# Tuning a minibinder against a fungal carbonic anhydrase

The starting design is a 93-residue minibinder that lays its β-sheet against a carbonic anhydrase from leotiomyceta. The complexes here are all models, so every binding outcome is a prediction rather than a measurement.

Target sequence: MPKIFIDATVVRSCAGRITPQLENLMFLDHVLQISDVMIMHHTDCSAEIWKNDDVRRDLNQRAPEHNEKIEQLKLPGFDDLLQSVREDVQIVRDSPFIRKELADRTRGFVYDIKSGVVTPVE

Starting binder: DGNVEALVGRSEKNENYAWLLIIPEGRLWLVFVRRDEPPVVVIVVPVSEEKAEKAKEAFRRFVEENPERLDTEEGAEEAFRELVREIKEVLNQ

Modelled complex:
């Protein structure tokens, strides 16, 4: 609706990871020449609460003959909210397909829903 | 690090919605946060220190004058559109 801000995109989901969104980011940058990327994760996200080990345990119960494949799965949960933001920012910065100027202006933040505090992430 | 300031408008009764004004390194971001959806960014512009201070003042005043509008999604979204207009006016002065 408002037009003065179409130069930016925000990537956030409860799963919280940037990798599935990189193709969308490339497409949007090509079409819109976006100026900034914000990566924001918030506390109380289901991916933070939902543990990868619990999921692997359930999968091993259902399909124990596939243990090796289950151990190799890249699951979306994370134990350290700040680190997950750092990793996602780095993924954008390491991609050879993201414009350098856009990668340089990619910034990560954590929003704590309970305290209302926004914390920049290095 | 380095000149990131953030202001938050939120309800004490309902933590599902928030308005954020974030100023990372001479940029101004105005953001609407919903707990179960991606944030919506509606203003991203370069900003001088003077305009950043005026925008922060306008943001604080709006939050102070509209404390109950963050209690519901419809209220928070409608008020956010008004906040966007007020911030745009400050930035265009």
């Amino acid at each position: 609706m408002p037009k003065i801000f179409i130069d930016a995109t925000v990537v956030r989901s409860c799963a919280g990871r940037i990798t599935p969104q990189l193709e969308n980011l490339m497409f949007l940058d090509h079409v819109l020449q976006i100026s900034d990327v914000m990566i924001m994760h918030h506390t109380d996200c289901s991916a933070e609460i939902w543990k990868n080990d619990d999921v692997r345990r359930d999968l091993n119960q259902r399909a124990p003959e596939h243990n090796e494949k289950i151990e190799q799965l890249k699951l979306p949960g994370f134990d350290d909210l700040l680190q997950s933001v750092r990793e996602d920012v780095q993924i954008v910065r390491d991609s050879p397909f993201i414009r350098k100027e856009l990668a340089d202006r990619t910034r990560g933040f954590v929003y704590d829903i309970k305290s209302g505090v926004v914390t920049p992430v290095e | 690090d380095g000149n990131v300031e953030a202001l938050v408008g939120r309800s004490e009764k309902n933590e599902n919605y928030a308005w954020l004004l974030i100023i990372p390194e001479g940029r101004l971001w105005l953001v609407f946060v919903r707990r179960d959806e991606p944030p919506v960014v509606v203003i991203v512009v370069p900003v001088s220190e003077e305009k950043a201070e005026k925008a922060k003042e306008a943001f604080r005043r709006f939050v102070e004058e509209n404390p109950e509008r963050l209690d519901t999604e419809e209220g928070a979204e409608e008020a956010f559109r008004e906040l966007v207009r007020e911030i745009k006016e400050v930035l265009n002065q």

Binder Ala6, Ala18, Leu20, Ile22, Trp29, Val31 and Val33 cover a hydrophobic patch formed by target Met38, Met40, Phe109, Tyr111 and Val118. Around it, binder Arg27 and Arg35 form salt bridges with target Asp36 and Asp44, respectively, while binder Arg10 hydrogen-bonds to the backbone of target Ile113 and Lys114. Each mutant is made from, and compared with, the current lead, which at first is this design.

## The edges of the binder's sheet

Val40Ile is predicted to be neutral, and the starting design stays. Neither side chain at this position on the binder's fourth strand holds a steady target contact, so the extra carbon seems to have nothing to pack against. Elsewhere, binder Val4 picks up target Phe109.

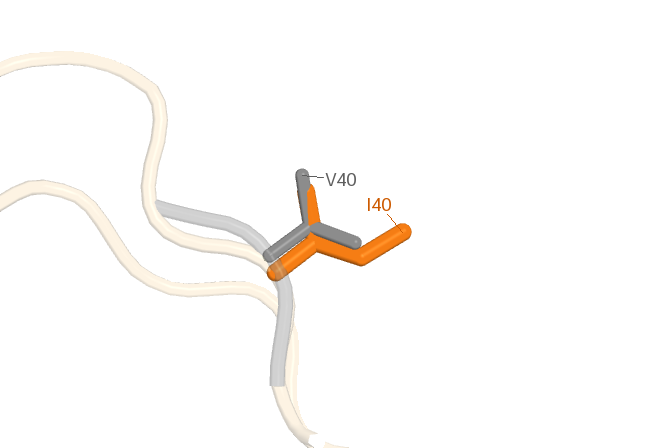
Val40Ile, with the old side chain gray and the new one orange; target residues, blue in these close-ups, are too distant to appear here. These views use one predicted model apiece and draw its polar contacts as dashes; a bond that most other predictions lack is treated as absent in the text.

Pro38Arg, on the same strand, also ranks level with the start and is not kept. The proline only grazes target Arg12. The longer arginine brushes target Thr9, Val10, Arg12 and Gln21 without settling against any of them.

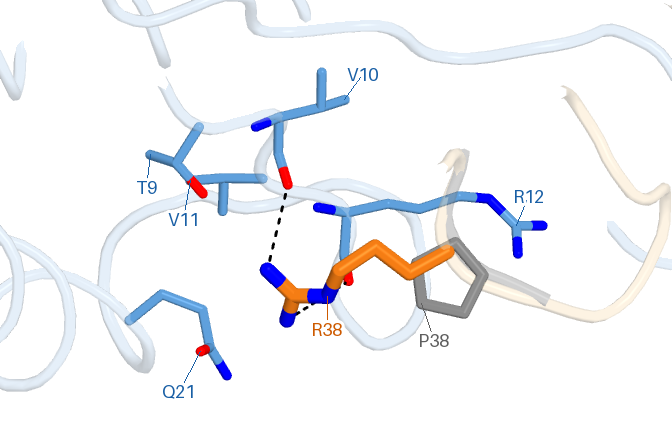
Pro38Arg beside target Thr9, Val10, Val11, Arg12 and Gln21.

Pro24Gln together with Val40Ile ranks higher and becomes the current lead. Position 24, on the second strand, trades packing on target Arg107 for packing on Phe109, while Ile40 still has no steady partner. Since Val40Ile alone is neutral, the glutamine is the likely contributor, perhaps because it reaches the aromatic ring or suits a strand better than proline.

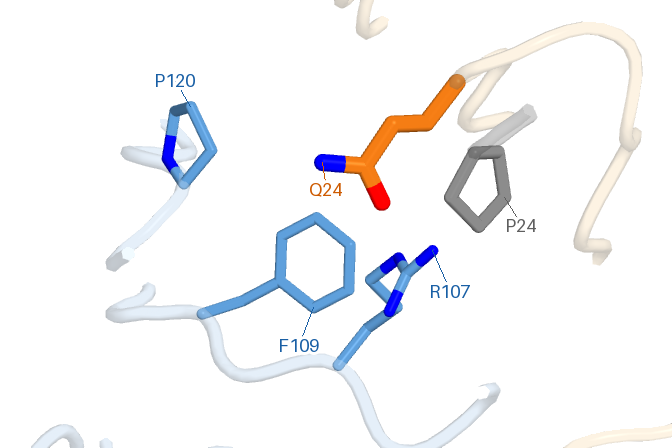
Pro24Gln with target Arg107, Phe109 and Pro120.

## The loops flanking the fourth strand

Asp36Gly leaves the ranking about the same and is set aside. The binder's aspartate barely reaches target Arg12. Glycine makes a backbone hydrogen bond to target His42, but neighboring binder Arg35 loses its own, so the bond effectively just moves along the loop.

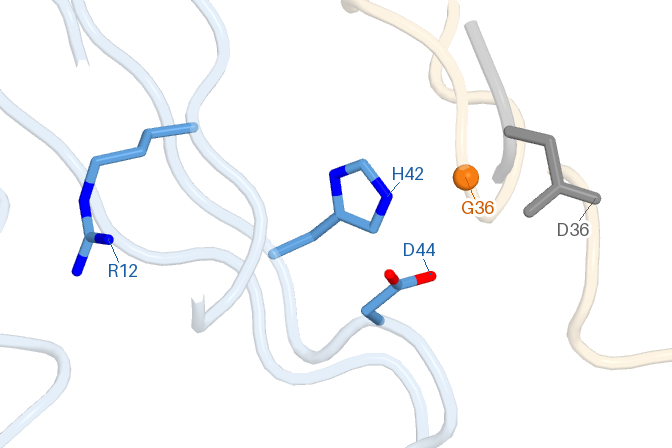
Asp36Gly near target Arg12, His42 and Asp44.

Combining Asp36Gly, Pro38Gly and Val42Pro is predicted to be beneficial, and all three enter the current lead. The bond to target His42 again passes from Arg35 to Gly36. Gly38 skims target Val11 where proline had no steady contact, and Pro42 gives up valine's faint touch on target Ile4 and Phe5. These contacts hardly explain the gain. Altered backbone preferences might, but no single swap can be credited.

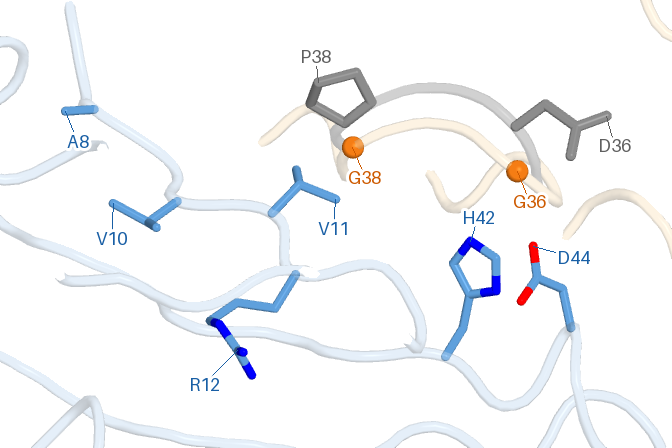
Asp36Gly and Pro38Gly with target Ala8, Val10, Val11, Arg12, His42 and Asp44.

With Ile43Pro, the binder is predicted to bind far more tightly, making this mutant the current lead. Ile43 has no steady contact by this stage, whereas the proline packs against target Phe5 and Ala8. The pose shifts: binder Phe32 gains a backbone hydrogen bond to target Arg12, binder Arg34 lies against that same arginine, and binder Trp29 leaves target Asp36. Consecutive prolines probably stiffen the loop and help seat the fourth strand, which in this design pairs with the target's backbone along Val10 to Ser13.

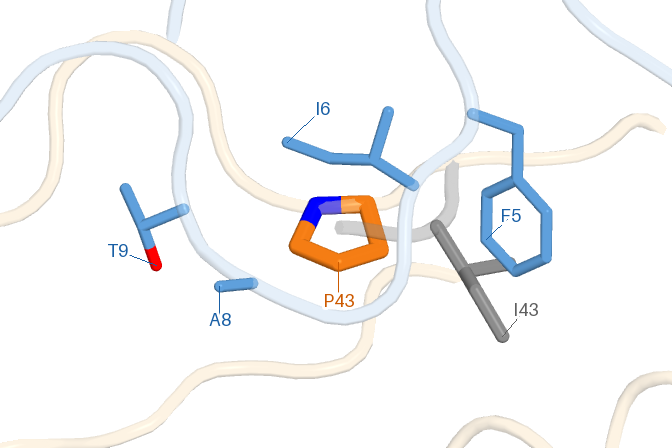
Ile43Pro with target Phe5, Ile6, Ala8 and Thr9, the old binder laid onto the new pose.

## Around the target's Val10–Ser13 strand

Arg34Tyr ranks far lower and is dropped. Binder Arg34 packs on target Arg12 despite their shared positive charge, while tyrosine makes a backbone hydrogen bond to it instead. The pose moves, breaking the bonds from binder Phe32 to target Arg12 and from binder Gly36 to target Ala15. Arginines can stack, and that packing may be worth more than relief from the repulsion.

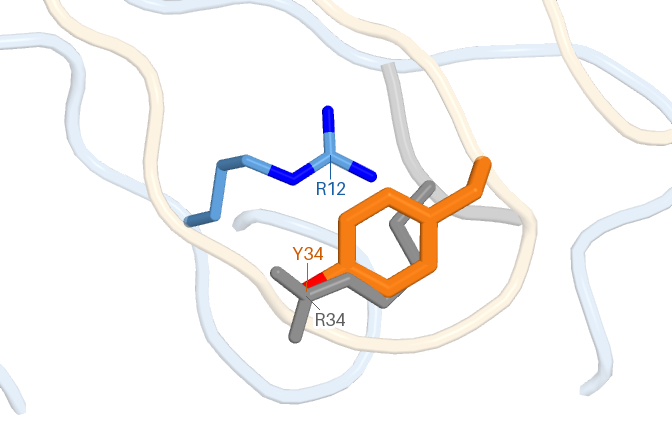
Arg34Tyr next to target Arg12.

Val44Gly is predicted to be strongly deleterious, so valine stays on the fifth strand. Its packing on target Asp36 gives way to a backbone hydrogen bond. Binder Pro39 also loses target Met38, and binder Ile40 loses target Arg12 and Ser13, despite some new contacts elsewhere. Glycine's flexibility plausibly loosens the segment just beyond the prolines.

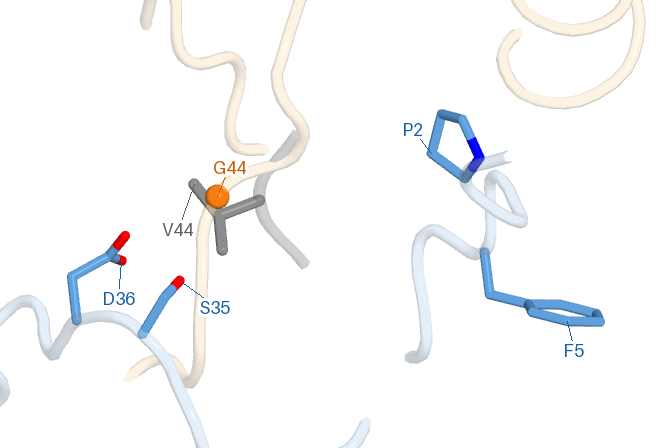
Val44Gly with target Pro2, Phe5, Ser35 and Asp36.

Ala18Lys with Gly38Ser ranks far below the current lead and is discarded. In the lead, Ala18 sits on target Tyr111 and Gly38 bonds backbone to backbone with target Ser13. The mutant yields no reliable pose, so its contacts cannot be read. Lysine could crowd the hydrophobic patch, or serine could disturb the strand pairing.

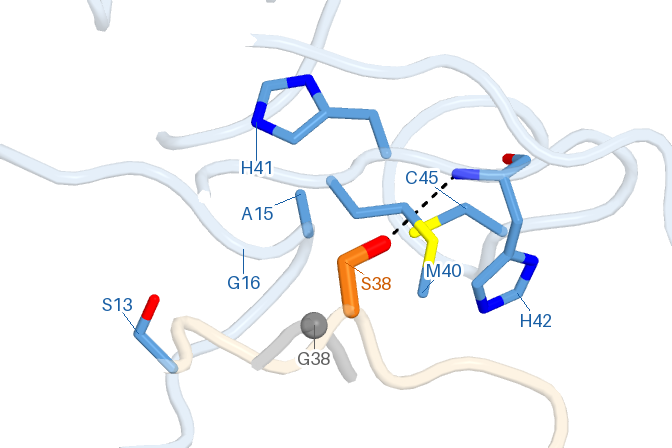
Gly38Ser with target Ser13, Ala15, Gly16, Met40, His41, His42 and Cys45.

The mutant carrying Val41Lys and Pro46Val is predicted to bind much more weakly and is not kept. Val41 pairs with the backbone of target Val10 and Val11 and packs on both, as well as on Ile34. Lysine instead bonds to and packs on target Met38, and the salt bridge from binder Glu37 to target Arg12 disappears. Position 46 has no steady contact either way. A charge in valine's greasy niche is the likelier culprit, though it is not tested alone.

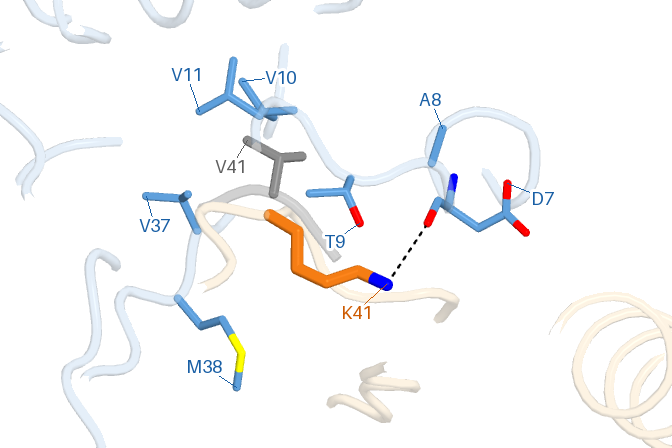
Val41Lys with target Asp7 through Val11, Val37 and Met38.

## The hydrophobic patch and its surroundings

Ala6Gly plus Leu20Gln ranks far lower, leaving the lead unchanged. Ala6 ordinarily rests on target Val118, and Leu20 on target Met40, Tyr111 and Val118. No dependable pose emerges for the mutant. Both swaps take hydrophobic surface away from the same patch, which could explain the loss, but their shares are unknown.

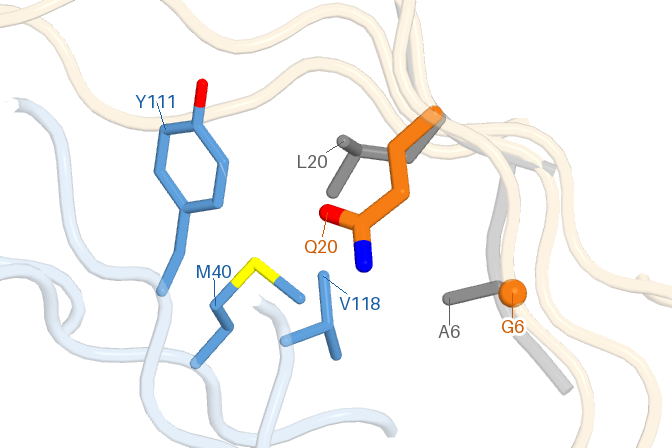
Leu20Gln and Ala6Gly with target Met40, Tyr111 and Val118, the mutant laid onto the earlier pose.

Phe80Leu is predicted to be deleterious and is left out. Neither residue steadily touches the target from this spot on the third helix, yet binder Arg34 comes off target Arg12 and binder Arg35 approaches the like-charged target Lys114. The effect is probably indirect, perhaps through the binder's own packing.

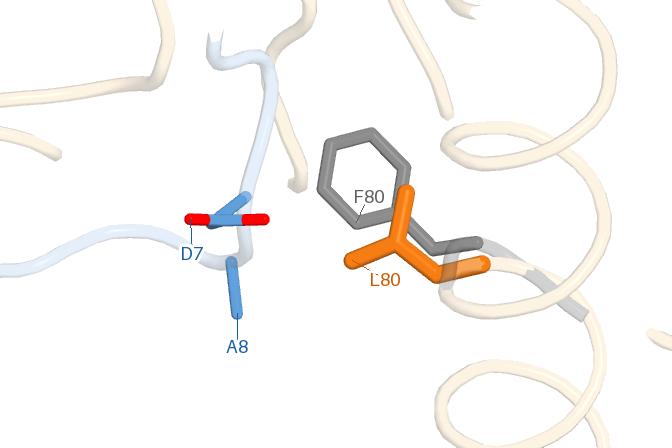
Phe80Leu with target Asp7 and Ala8.

For Pro42Phe, the prediction is much weaker binding, so proline remains. In the current lead it packs on target Met38. Phenylalanine reaches target Thr9, Val11, Leu25, Leu28, Ile34 and Val37 and adds a backbone bond to Thr9. However, binder Glu37 loses its salt bridge, Pro39 leaves target Met38 and Ile40 leaves target Ser13. The ring seems to win its contacts at the expense of the neighboring strand's fit.

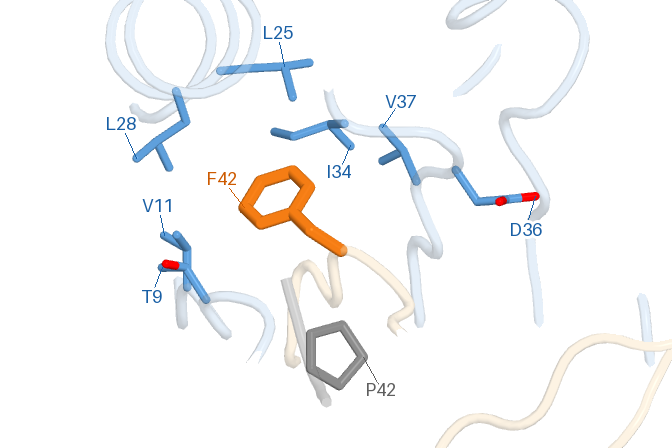
Pro42Phe with target Thr9, Val11, Leu25, Leu28, Ile34, Asp36 and Val37, the old binder laid onto the new pose.

## The polar rim, sheet and helix

Arg27His ranks lower and is not carried forward. On the third strand, arginine forms a salt bridge with target Asp36 while lying against target Arg105. Histidine keeps that packing and hydrogen-bonds to Arg105, but the bridge goes, as does binder Arg34's packing on target Arg12. The ion pair appears to outweigh the nearby like charge.

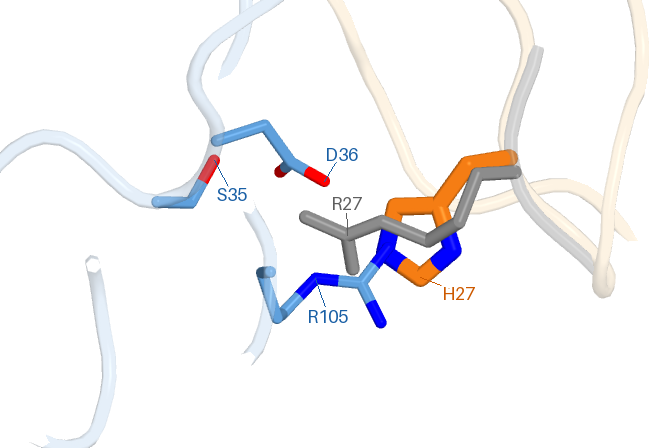
Arg27His with target Ser35, Asp36 and Arg105.

Together, Val31Ile, Gly38Glu and Arg85Asn are predicted to be highly deleterious, and none is kept. Position 31 still packs on target Met38, and position 85 has no steady contact before or after. Glu38 loses glycine's backbone bond to target Ser13, and the pose shifts, breaking binder Phe32's bond to target Arg12. Position 38 is a reasonable suspect in this pose, although arginine was tolerated there in the starting design.

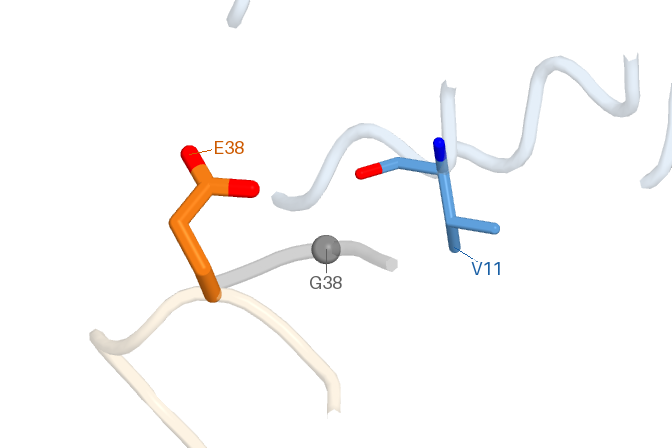
Gly38Glu near target Val11, the old binder laid onto the new pose.

Asp1Ser, Arg35Lys and Asn92Asp are predicted to be neutral as a set, so the lead stands. The swaps near the chain ends make no steady target contact. Lys35 keeps arginine's packing on target Ile113 but loses His42 and the Asp44 salt bridge. New hydrogen bonds from binder Gln24 to target Arg107 may compensate.

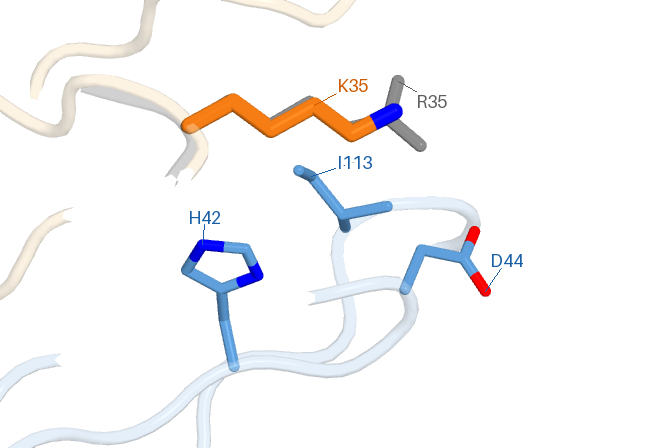
Arg35Lys with target His42, Asp44 and Ile113.

Arg10His with Phe80Tyr ranks alongside the current lead without replacing it. Histidine loses arginine's hydrogen bonds to the target backbone and only skims that loop, while binder Val8 takes up packing on target Gly116. Tyr80, like phenylalanine, has no steady target contact. Its tolerance, set against the leucine result, hints that an aromatic ring is useful there.

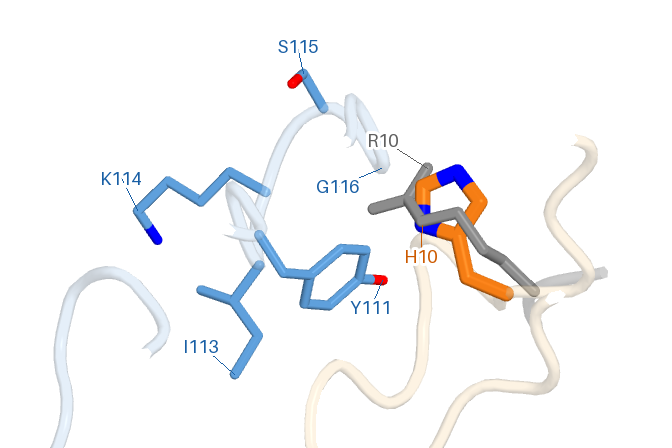
Arg10His with target Tyr111 and Ile113 through Gly116.

Pro39Gln, Arg81Gln and Val84Glu together rank far lower and are dropped. Position 39 exchanges packing on target Met38 and Met40 for a backbone bond to Met40. On the helix, Val84 packs on target Phe5 and Asp7, whereas glutamate touches Ile6 and sits near Asp7's negative charge. Position 81 has no steady contact in either form. Lost hydrophobic packing and charge repulsion could both contribute.

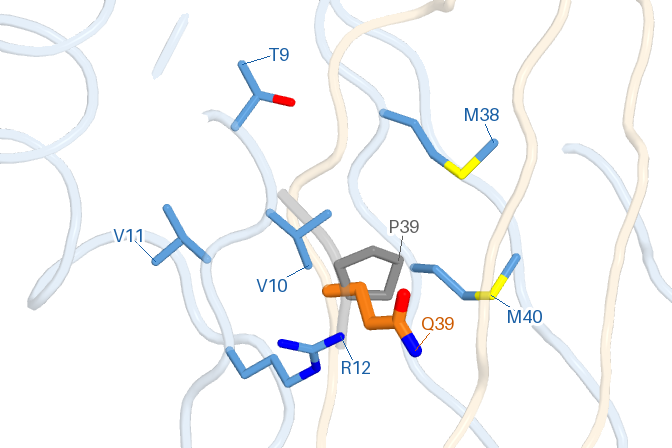
Pro39Gln with target Thr9 through Arg12, Met38 and Met40.

## What this target wants from a binder

The best design carries Pro24Gln, Asp36Gly, Pro38Gly, Val40Ile, Val42Pro and Ile43Pro. It ranks far higher than the start and has a confidently modelled interface.

Best binder: DGNVEALVGRSEKNENYAWLLIIQEGRLWLVFVRRGEGPIVPPVVPVSEEKAEKAKEAFRRFVEENPERLDTEEGAEEAFRELVREIKEVLNQ

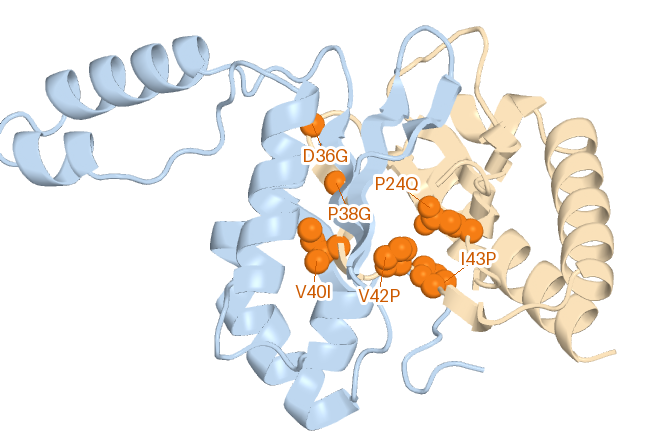
The whole complex, with the target pale blue, the binder pale orange and side chains that differ from the start as orange spheres.

The predictions favor a binder that combines hydrophobic coverage with backbone pairing. Small or aliphatic residues at binder positions 6, 18, 20 and 22 cover target Met40, Phe109, Tyr111 and Val118, with Gln24 at the edge. Gly38, Ile40 and Val41 pair with target Val10 to Ser13, while Pro39 and Pro42 rest on target Met38. Pro43, against target Phe5 and Ala8, gives the clearest single gain, and Val44 appears to support that arrangement.

At the rim, the models prefer binder Arg27 opposite target Asp36 and binder Arg34 against target Arg12, and they tolerate the tested changes at positions 10 and 35. On the helix, they favor an aromatic residue at 80 and, less certainly, valine at 84.

They disfavor glycine at 44, a bulky ring at 42 and, judging from combined swaps, polar or charged side chains at 18, 20, 39 and 41 or a replacement for Gly38. Adding contacts or removing a like charge is not enough: in these models, a swap also needs to preserve the fit along the target's strand.